# A nanobody against ribosomal protein uL5, change by change

Let us begin with an arginine. It sat on a loop of our target, the large ribosomal subunit protein uL5 from Anaeromyxobacter sp., and held two of the starting nanobody's glutamates in salt bridges. Every structure and outcome here came from a model's prediction, and none from an experiment.

The target: MAARLKERYDKQLRAELMKELGFANPMQAPRLEKIVVNMGLGEAINNGKIIDASVEQLAAITGQKPVVTRARKSIANFKLRQGQSIGAMVTLRGDRMYEFFDRLVSIALPRVRDFKGVSPKAFDGKGNYTLGVREQIIFPEINYDKVEKIKGLNITVVTTARNDEEGRALLRHLGMPFRQ

The starting nanobody: QVQLVESGGGMVQPGGSLRLSCAASGFTFRVAEMSWVRRAPGKGPEWVSTIIGFAHWTSYAESVEGRFTISRDNAKNTLYLQMNSLKPEDTALYYCAKTTLTRDDEYEIYWGQGTQVTVSS

In silico complex, binder last:
């Protein structure tokens, strides 16, 4: 049993969500699907060398090897070369997803200076949530002494929720510290 | 279909100010990572600024930090760039950019047509 938060969801939180949301069938309860963590997207246009640092830092934070993200040819008035490296990302699923979420809400977010919670409005209309983290150094896996530049993270929590109300309830039960 | 339309460019004297706007449609704007990128005559693209999340995180290129402010109005689906203390080297075509994660976990970048900013005496 690798992920304590997944075990807690299966044994307790799913039932609480069913009661709160009025579901009779456990398969109706919303759950986490994946978490996408990315860094350095725009900045890489100016300086491709930040990609290597971003890959190393994302690997440390997530425990999973990042993919270097690249520009696709298509819908640009702007002539980036097809295949140009523009950032780094990790997609987390299963146990690693729940472990990351747990560390995010229990350890990393409380380290934010003057932390007052995250916006309950940053849902996409389909129950998915996007969180911007200003400084990667809030993650204890990052060696502060070796950080050349403080960078932000974009964290997208993808859920099976049908709408934002269900997504918000799911994330709140999982420990997301919503403001208010 | 993602659409991005920049406006607010023009001619201004050094030390002046301009506010650029980018009207966005075809996606859920409030959760999208949005950027400004510029292209000076004879030069390649230069990233200027990024705003992500519900407007809580912003980042700036060193060349513009302290002079430019990125912001967004999620109710109006509009991205802004307030440019103060403009210098001749800020002369460029300014693009609004949106990044989309594809089904294959790749990024596509959508760009507007750009708005021209010219800073000259």
């Amino acid at each position: 049993m690798a992920a304590r938060l997944k075990e807690r969801y299966d044994k307790q939180l799913r039932a609480e969500l069913m009661k709160e949301l009025g579901f009779a069938n456990p398969m109706q309860a919303p759950r986490l699907e994946k978490i996408v963590v990315n860094m350095g997207l725009g900045e890489a246009i100016n300086n491709g060398k930040i990609i290597d640092a971003s890959v190393e830092q994302l690997a440390a934070i997530t425990g999973q090897k990042p993919v270097v993200t690249r520009a696709r040819k298509s819908i640009a008035n702007f002539k980036l070369r097809q295949g140009q490296s523009i950032g780094a990302m990790v997609t987390l699923r299963g146990d690693r997803m729940y472990e990351f979420f747990d560390r995010l809400v229990s350890i990393a977010l409380p380290r934010v200076r003057d932390f007052k919670g995250v916006s309950p409005k940053a849902f996409d209309g389909k129950g998915n949530y996007t969180l911007g983290v200003r400084e990667q150094i809030i993650f204890p896996e990052i060696n502060y002494d070796k950080v050349e530049k403080i960078k932000g993270l974009n964290i997208t929590v993808v859920t099976t929720a049908r709408n934002d109300e269900e997504g918000r309830a799911l994330l709140r039960h999982l420990g997301m510290p919503f403001r208010q | 279909q993602v659409q991005l339309v920049e406006s607010g460019g023009g001619m201004v004297q050094p030390g002046g100010s301009l506010r650029l706007s980018c009207a966005a449609s075809g996606f859920t704007f409030r959760v999208a990572e949005m950027s400004w990128v510029r292209r000076a005559p004879g030069k390649g693209p230069e990233w200027v600024s990024t705003i992500i999340g519900f407007a809580h995180w912003t980042s700036y290129a060193e060349s513009v930090e302290g002079r430019f402010t990125i912001s967004r109005d999620n109710a109006k689906n509009t991205l802004y760039l307030q440019m103060n203390s403009l210098k001749p080297e800020d002369t460029a075509l300014y693009y609004c950019a949106k990044t989309t994660l594809t089904r294959d976990d790749e990024y596509e970048i959508y760009w507007g047509q750009g708005t021209q900013v010219t800073v000259s005496s």

Numbering runs sequentially along each chain, without an antibody scheme, which makes that arginine R72. Each trial was built on the best design so far, the current lead, and compared with it.

## CDR3 and its neighboring loops

Trial 1 changed E to R at position 106 and Y to L at position 107. The glutamate had paired with target R72; the tyrosine had hydrogen-bonded to target N38 and rested against T69 and I86. The prediction suggested slightly better binding, and this became the current lead. The leucine kept the T69 contact, while the new arginine sat near the like-charged R72. A new backbone hydrogen bond from binder I109 to target S74 may have compensated.

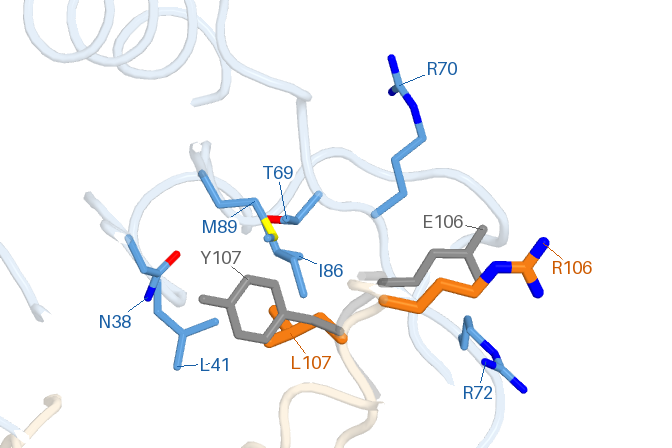
E to R at position 106 and Y to L at position 107 near target N38, T69 and R72, with old side chains gray, new ones orange and target residues blue. Here and below, any dashes link polar atoms that lie close in one sampled model; the text counts only contacts that most of the models share.

Trial 2 changed F to L at position 54, which had touched target S119, K121 and A122, and I to F at position 109, which had met S74 and I86. Predicted binding deteriorated, so the lead stood. The leucine retained only A122, and the phenylalanine only I86. Either loss could have mattered.

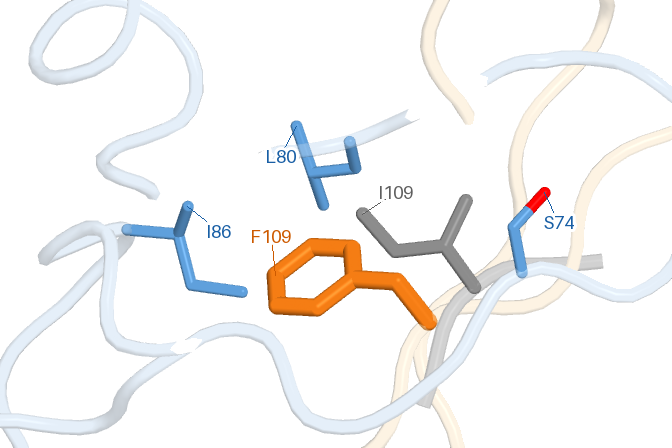
I to F at position 109, with target S74, L80 and I86.

Trial 3 changed T to W at position 102 and E to Y at position 108. The threonine had grazed target R72, and the glutamate had formed a salt bridge with it. The pair was predicted to reduce affinity and was dropped. The tryptophan reached target T156 and the tyrosine I75, perhaps too little to repay losing that bridge and another between binder R30 and target D164.

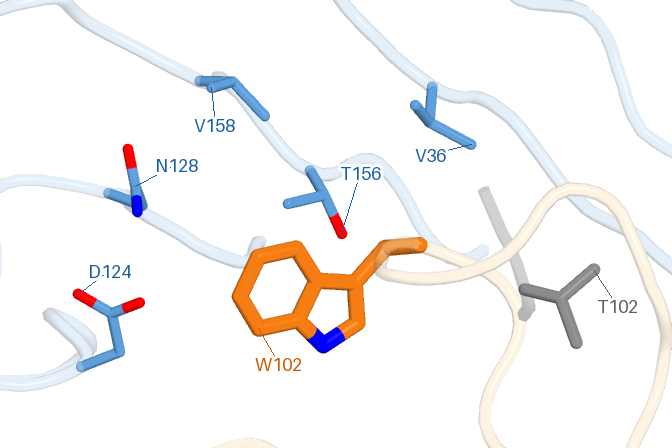
T to W at position 102 near target V36 and T156, with the old binder laid onto the new pose.

Trial 4 changed V to A at position 31, which had nestled against target A122, F123, D124 and T130, and I to Y at position 109, beside S74 and I86. The computed effect was unfavorable, and the lead stayed. The model could not place this variant reliably, so contacts offered no explanation.

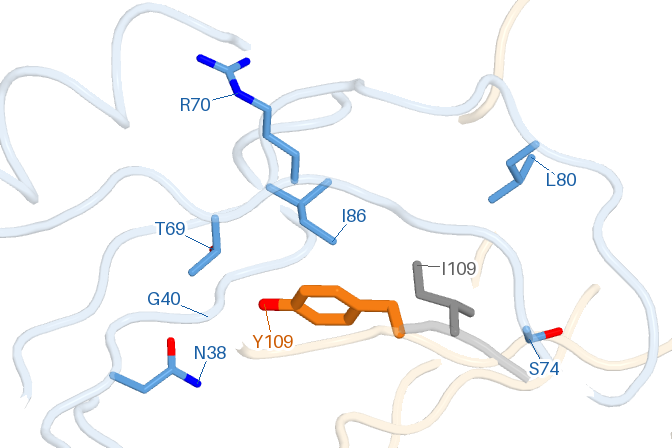
I to Y at position 109, with target S74, L80 and I86.

## CDR2 and the target's strands

Trial 5 changed I to A at position 52, which had lain against target G132 and N154. This left predicted binding about the same and was not kept. The alanine only brushed N154, suggesting that bulk here was dispensable.

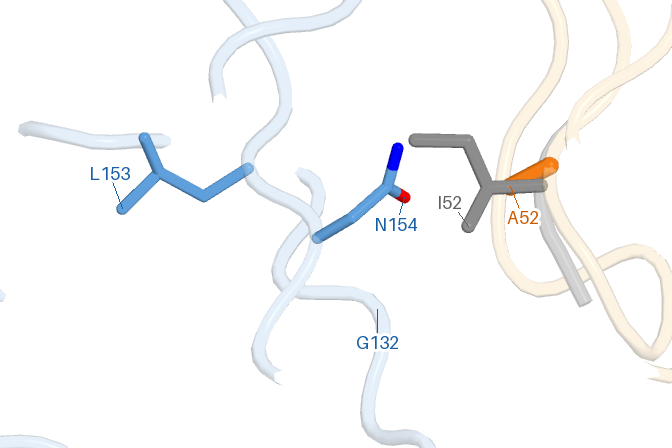
I to A at position 52, with target G132, L153 and N154.

Trial 6 changed A to L at position 55, which had lacked a steady partner, and Y to S at position 110, which had leaned on target I75. As modeled, binding appeared unaffected, and the lead remained. The leucine skimmed target G132 and V133, while the serine held nothing. The I75 contact was probably not essential.

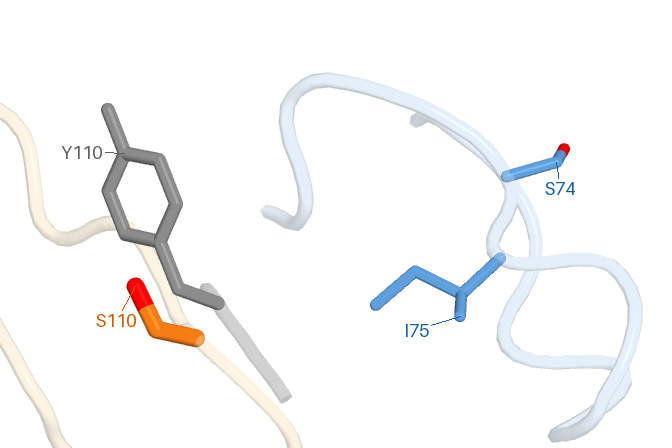
Y to S at position 110, with target S74 and I75.

Trial 7 combined I to A at position 52, beside target G132 and N154, with H to T at position 56, which had made no lasting contact. The calculation suggested better binding, and both changes entered the current lead. The threonine settled against G132, and its backbone hydrogen-bonded to target R134. Since the alanine alone had been neutral, the threonine likely supplied the gain, perhaps by letting the loop lie closer.

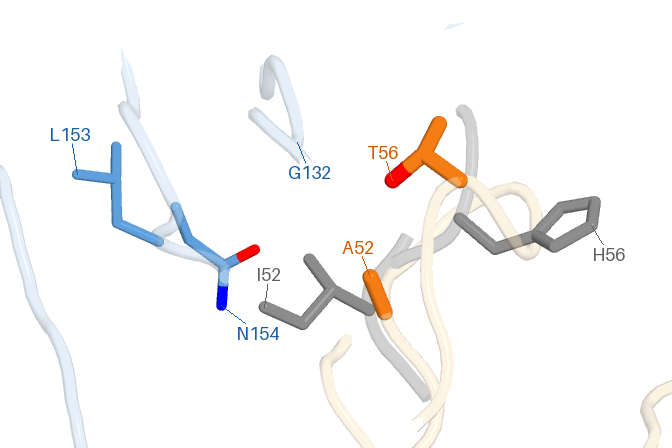
I to A at position 52 and H to T at position 56, with target G132, L153 and N154.

## The patch around target I86

Trial 8 changed I to V at position 109, which had rested on target I86. Predicted binding held steady, as did the lead. The valine kept that contact and made a backbone hydrogen bond to target S74, so one carbon fewer seemed tolerable.

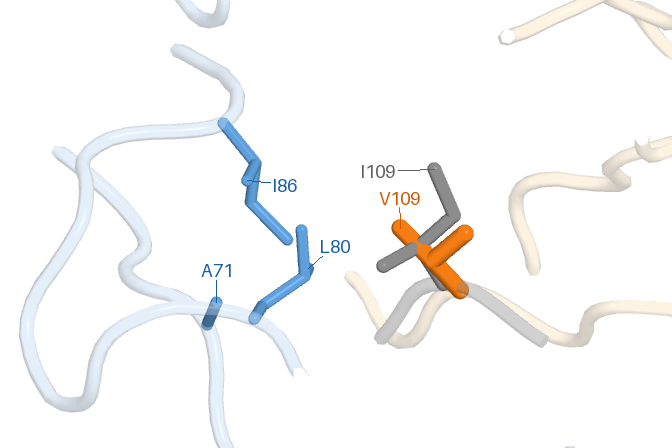
I to V at position 109, with target A71, L80 and I86.

Trial 9 changed F to L at position 54, then touching target K121 and A122, and I to Y at position 109, touching I86. The pair was predicted to preserve affinity and was not adopted. The leucine still met A122, and the tyrosine I86. With tyrosine tolerated here, suspicion for trial 4 fell on the alanine at position 31, although the backgrounds differed.

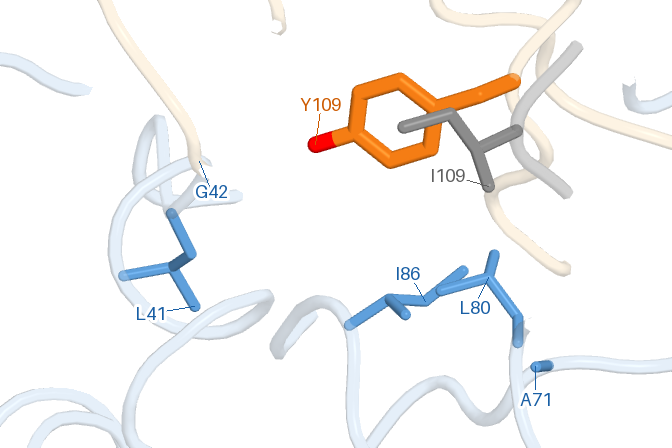
I to Y at position 109, with target L41, L80 and I86.

## Polar contacts of CDR1 and CDR3

Trial 10 changed T to R at position 28, which had hydrogen-bonded to the backbone of target D124, and D to Q at position 104, which had no consistent partner. The predicted effect was strongly unfavorable, and both were discarded. The arginine gained a salt bridge to D124 but approached the positive target K126, and binder R30 lost its bridge to target D164. The glutamine stayed unengaged. Repulsion may have contributed, though neither change was tested alone.

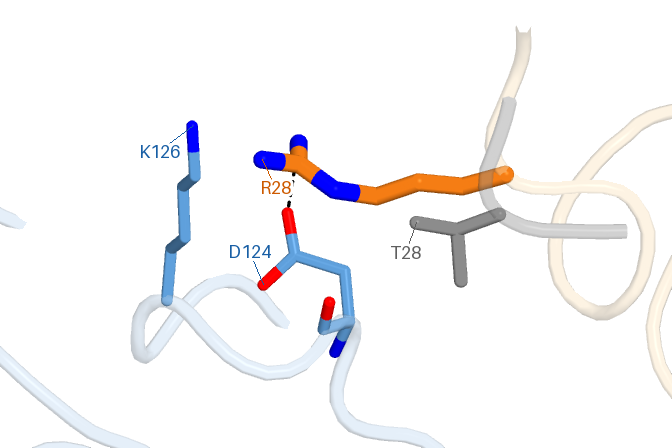
T to R at position 28, with target D124 and K126.

Trial 11 changed E to I at position 33, which had touched target L41 and hydrogen-bonded to N154. This weakened predicted binding, so the glutamate stayed. Isoleucine reached both residues, but its hydrocarbon side chain could not accept a hydrogen bond, a likely reason for the decline.

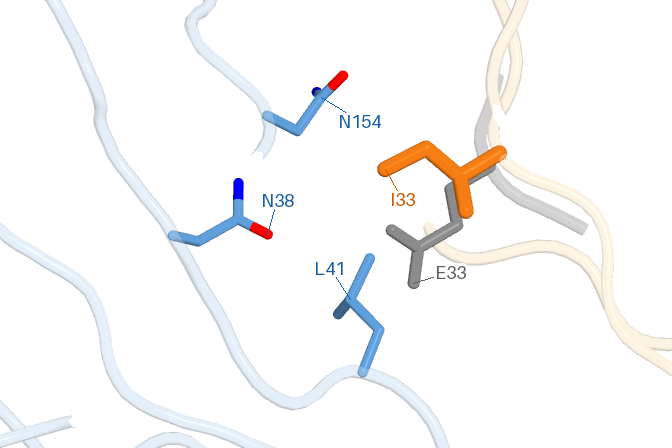
E to I at position 33, with target N38, L41 and N154.

Trial 12 changed R to D at position 106, which had sat near target R72, and E to T at position 108, which had salt-bridged to it. In the model, the pair appeared to impair binding and was set aside. The aspartate found no stable partner, the threonine merely touched R72, and the nanobody shifted. As in trial 3, losing the charge at position 108 was a plausible cost.

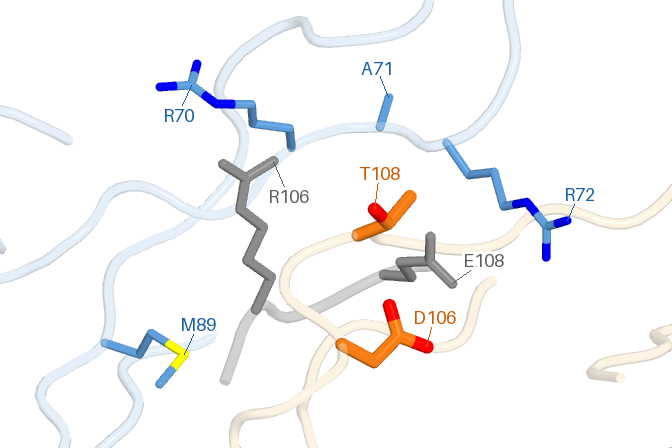
R to D at position 106 and E to T at position 108, with target R70, R72 and M89.

## Nonpolar contacts of CDR3 and CDR2

Trial 13 changed L to I at position 101, which had contacted target V36 and M89, and I to Y at position 109, against I86. The prediction pointed to better binding, making this the current lead. The isoleucine kept V36, the tyrosine kept I86, and binder L107 picked up target G87. A subtly better fit was possible, but neither change could claim the credit alone.

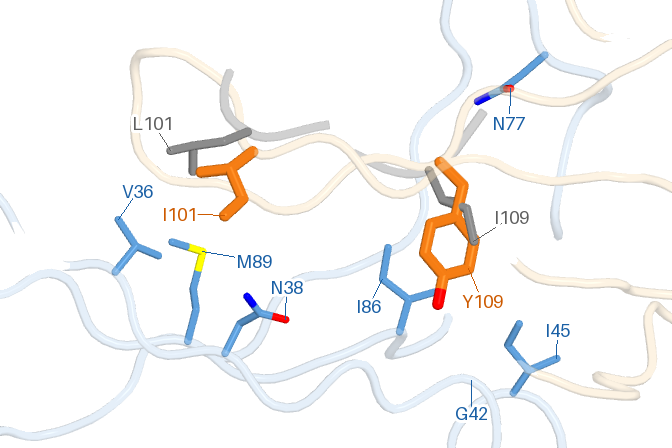
L to I at position 101 and I to Y at position 109, with target V36, I86 and M89.

Trial 14 changed only F to L at position 54, where the ring had met target K121 and A122. Predicted binding improved slightly, and the change was carried forward. The leucine touched just A122, so the contacts did not explain the gain.

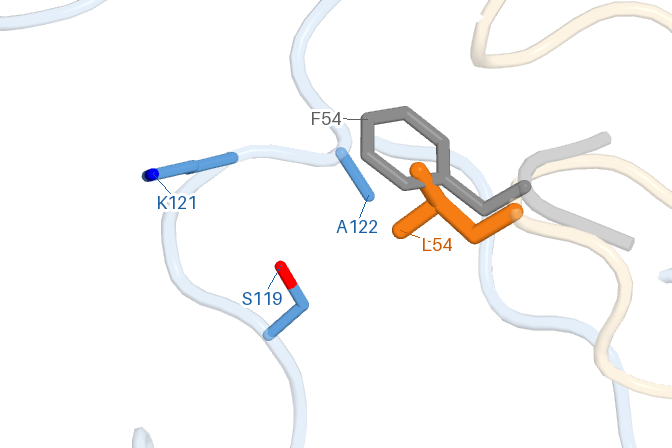
F to L at position 54, with target S119, K121 and A122.

Trial 15 changed L to A at position 54, against target A122, and W to Y at position 57, which had covered target G132, R134, G152 and L153 and hydrogen-bonded to the L153 backbone. The pair was predicted to reduce affinity sharply and was dropped. The alanine lost steady contact, and the tyrosine covered similar ground without that hydrogen bond. Shrinking either side chain may have loosened the loop's hold.

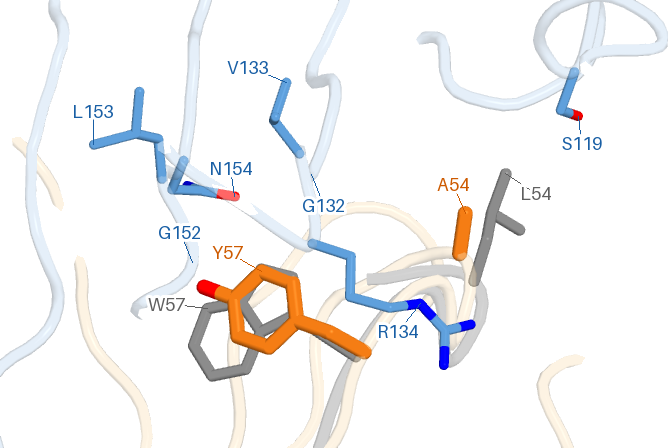
L to A at position 54 and W to Y at position 57, with target G132, R134, G152 and L153.

## The interface as a whole

The best design came from trial 14, with predicted binding far better than the start's and a moderately confident interface. It carried A52, L54, T56, I101, R106, L107 and Y109.

Its sequence: QVQLVESGGGMVQPGGSLRLSCAASGFTFRVAEMSWVRRAPGKGPEWVSTIAGLATWTSYAESVEGRFTISRDNAKNTLYLQMNSLKPEDTALYYCAKTTITRDDRLEYYWGQGTQVTVSS

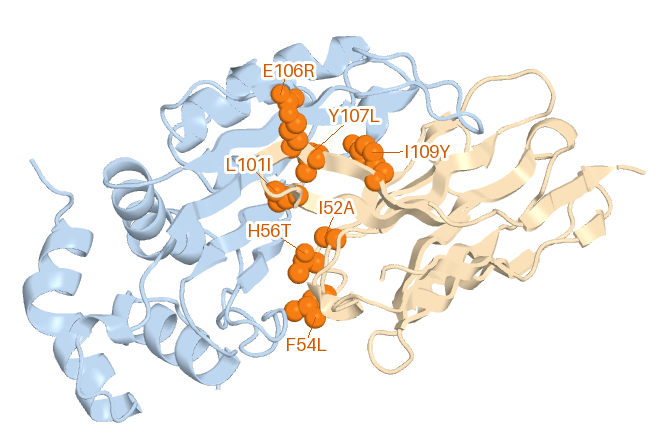
The whole final complex, with the target pale blue, the binder pale orange and side chains differing from the start as orange spheres.

So what did this target want? In CDR1, the predictions favored polar partners: binder T28 at target D124, binder R30 at target D164, and binder E33 at target N154, with a valine kept at position 31. In CDR2, they favored threonine at 56, tryptophan at 57 and a medium-sized hydrophobic residue at 54, while 52 could be small.

In CDR3, they favored an acid at 108 facing target R72, aliphatic side chains at 101 and 107, and a residue at 109 able to cover target I86, with tyrosine doing best alongside isoleucine at 101. Binder W47 and D105 also held the final interface but were never varied.

The predictions argued against a hydrophobic replacement at 33. Less certainly, because those changes came in pairs, they also disfavored arginine at 28, alanine at 31, phenylalanine at 109, removing the acid at 108, and shrinking 54 and 57 together.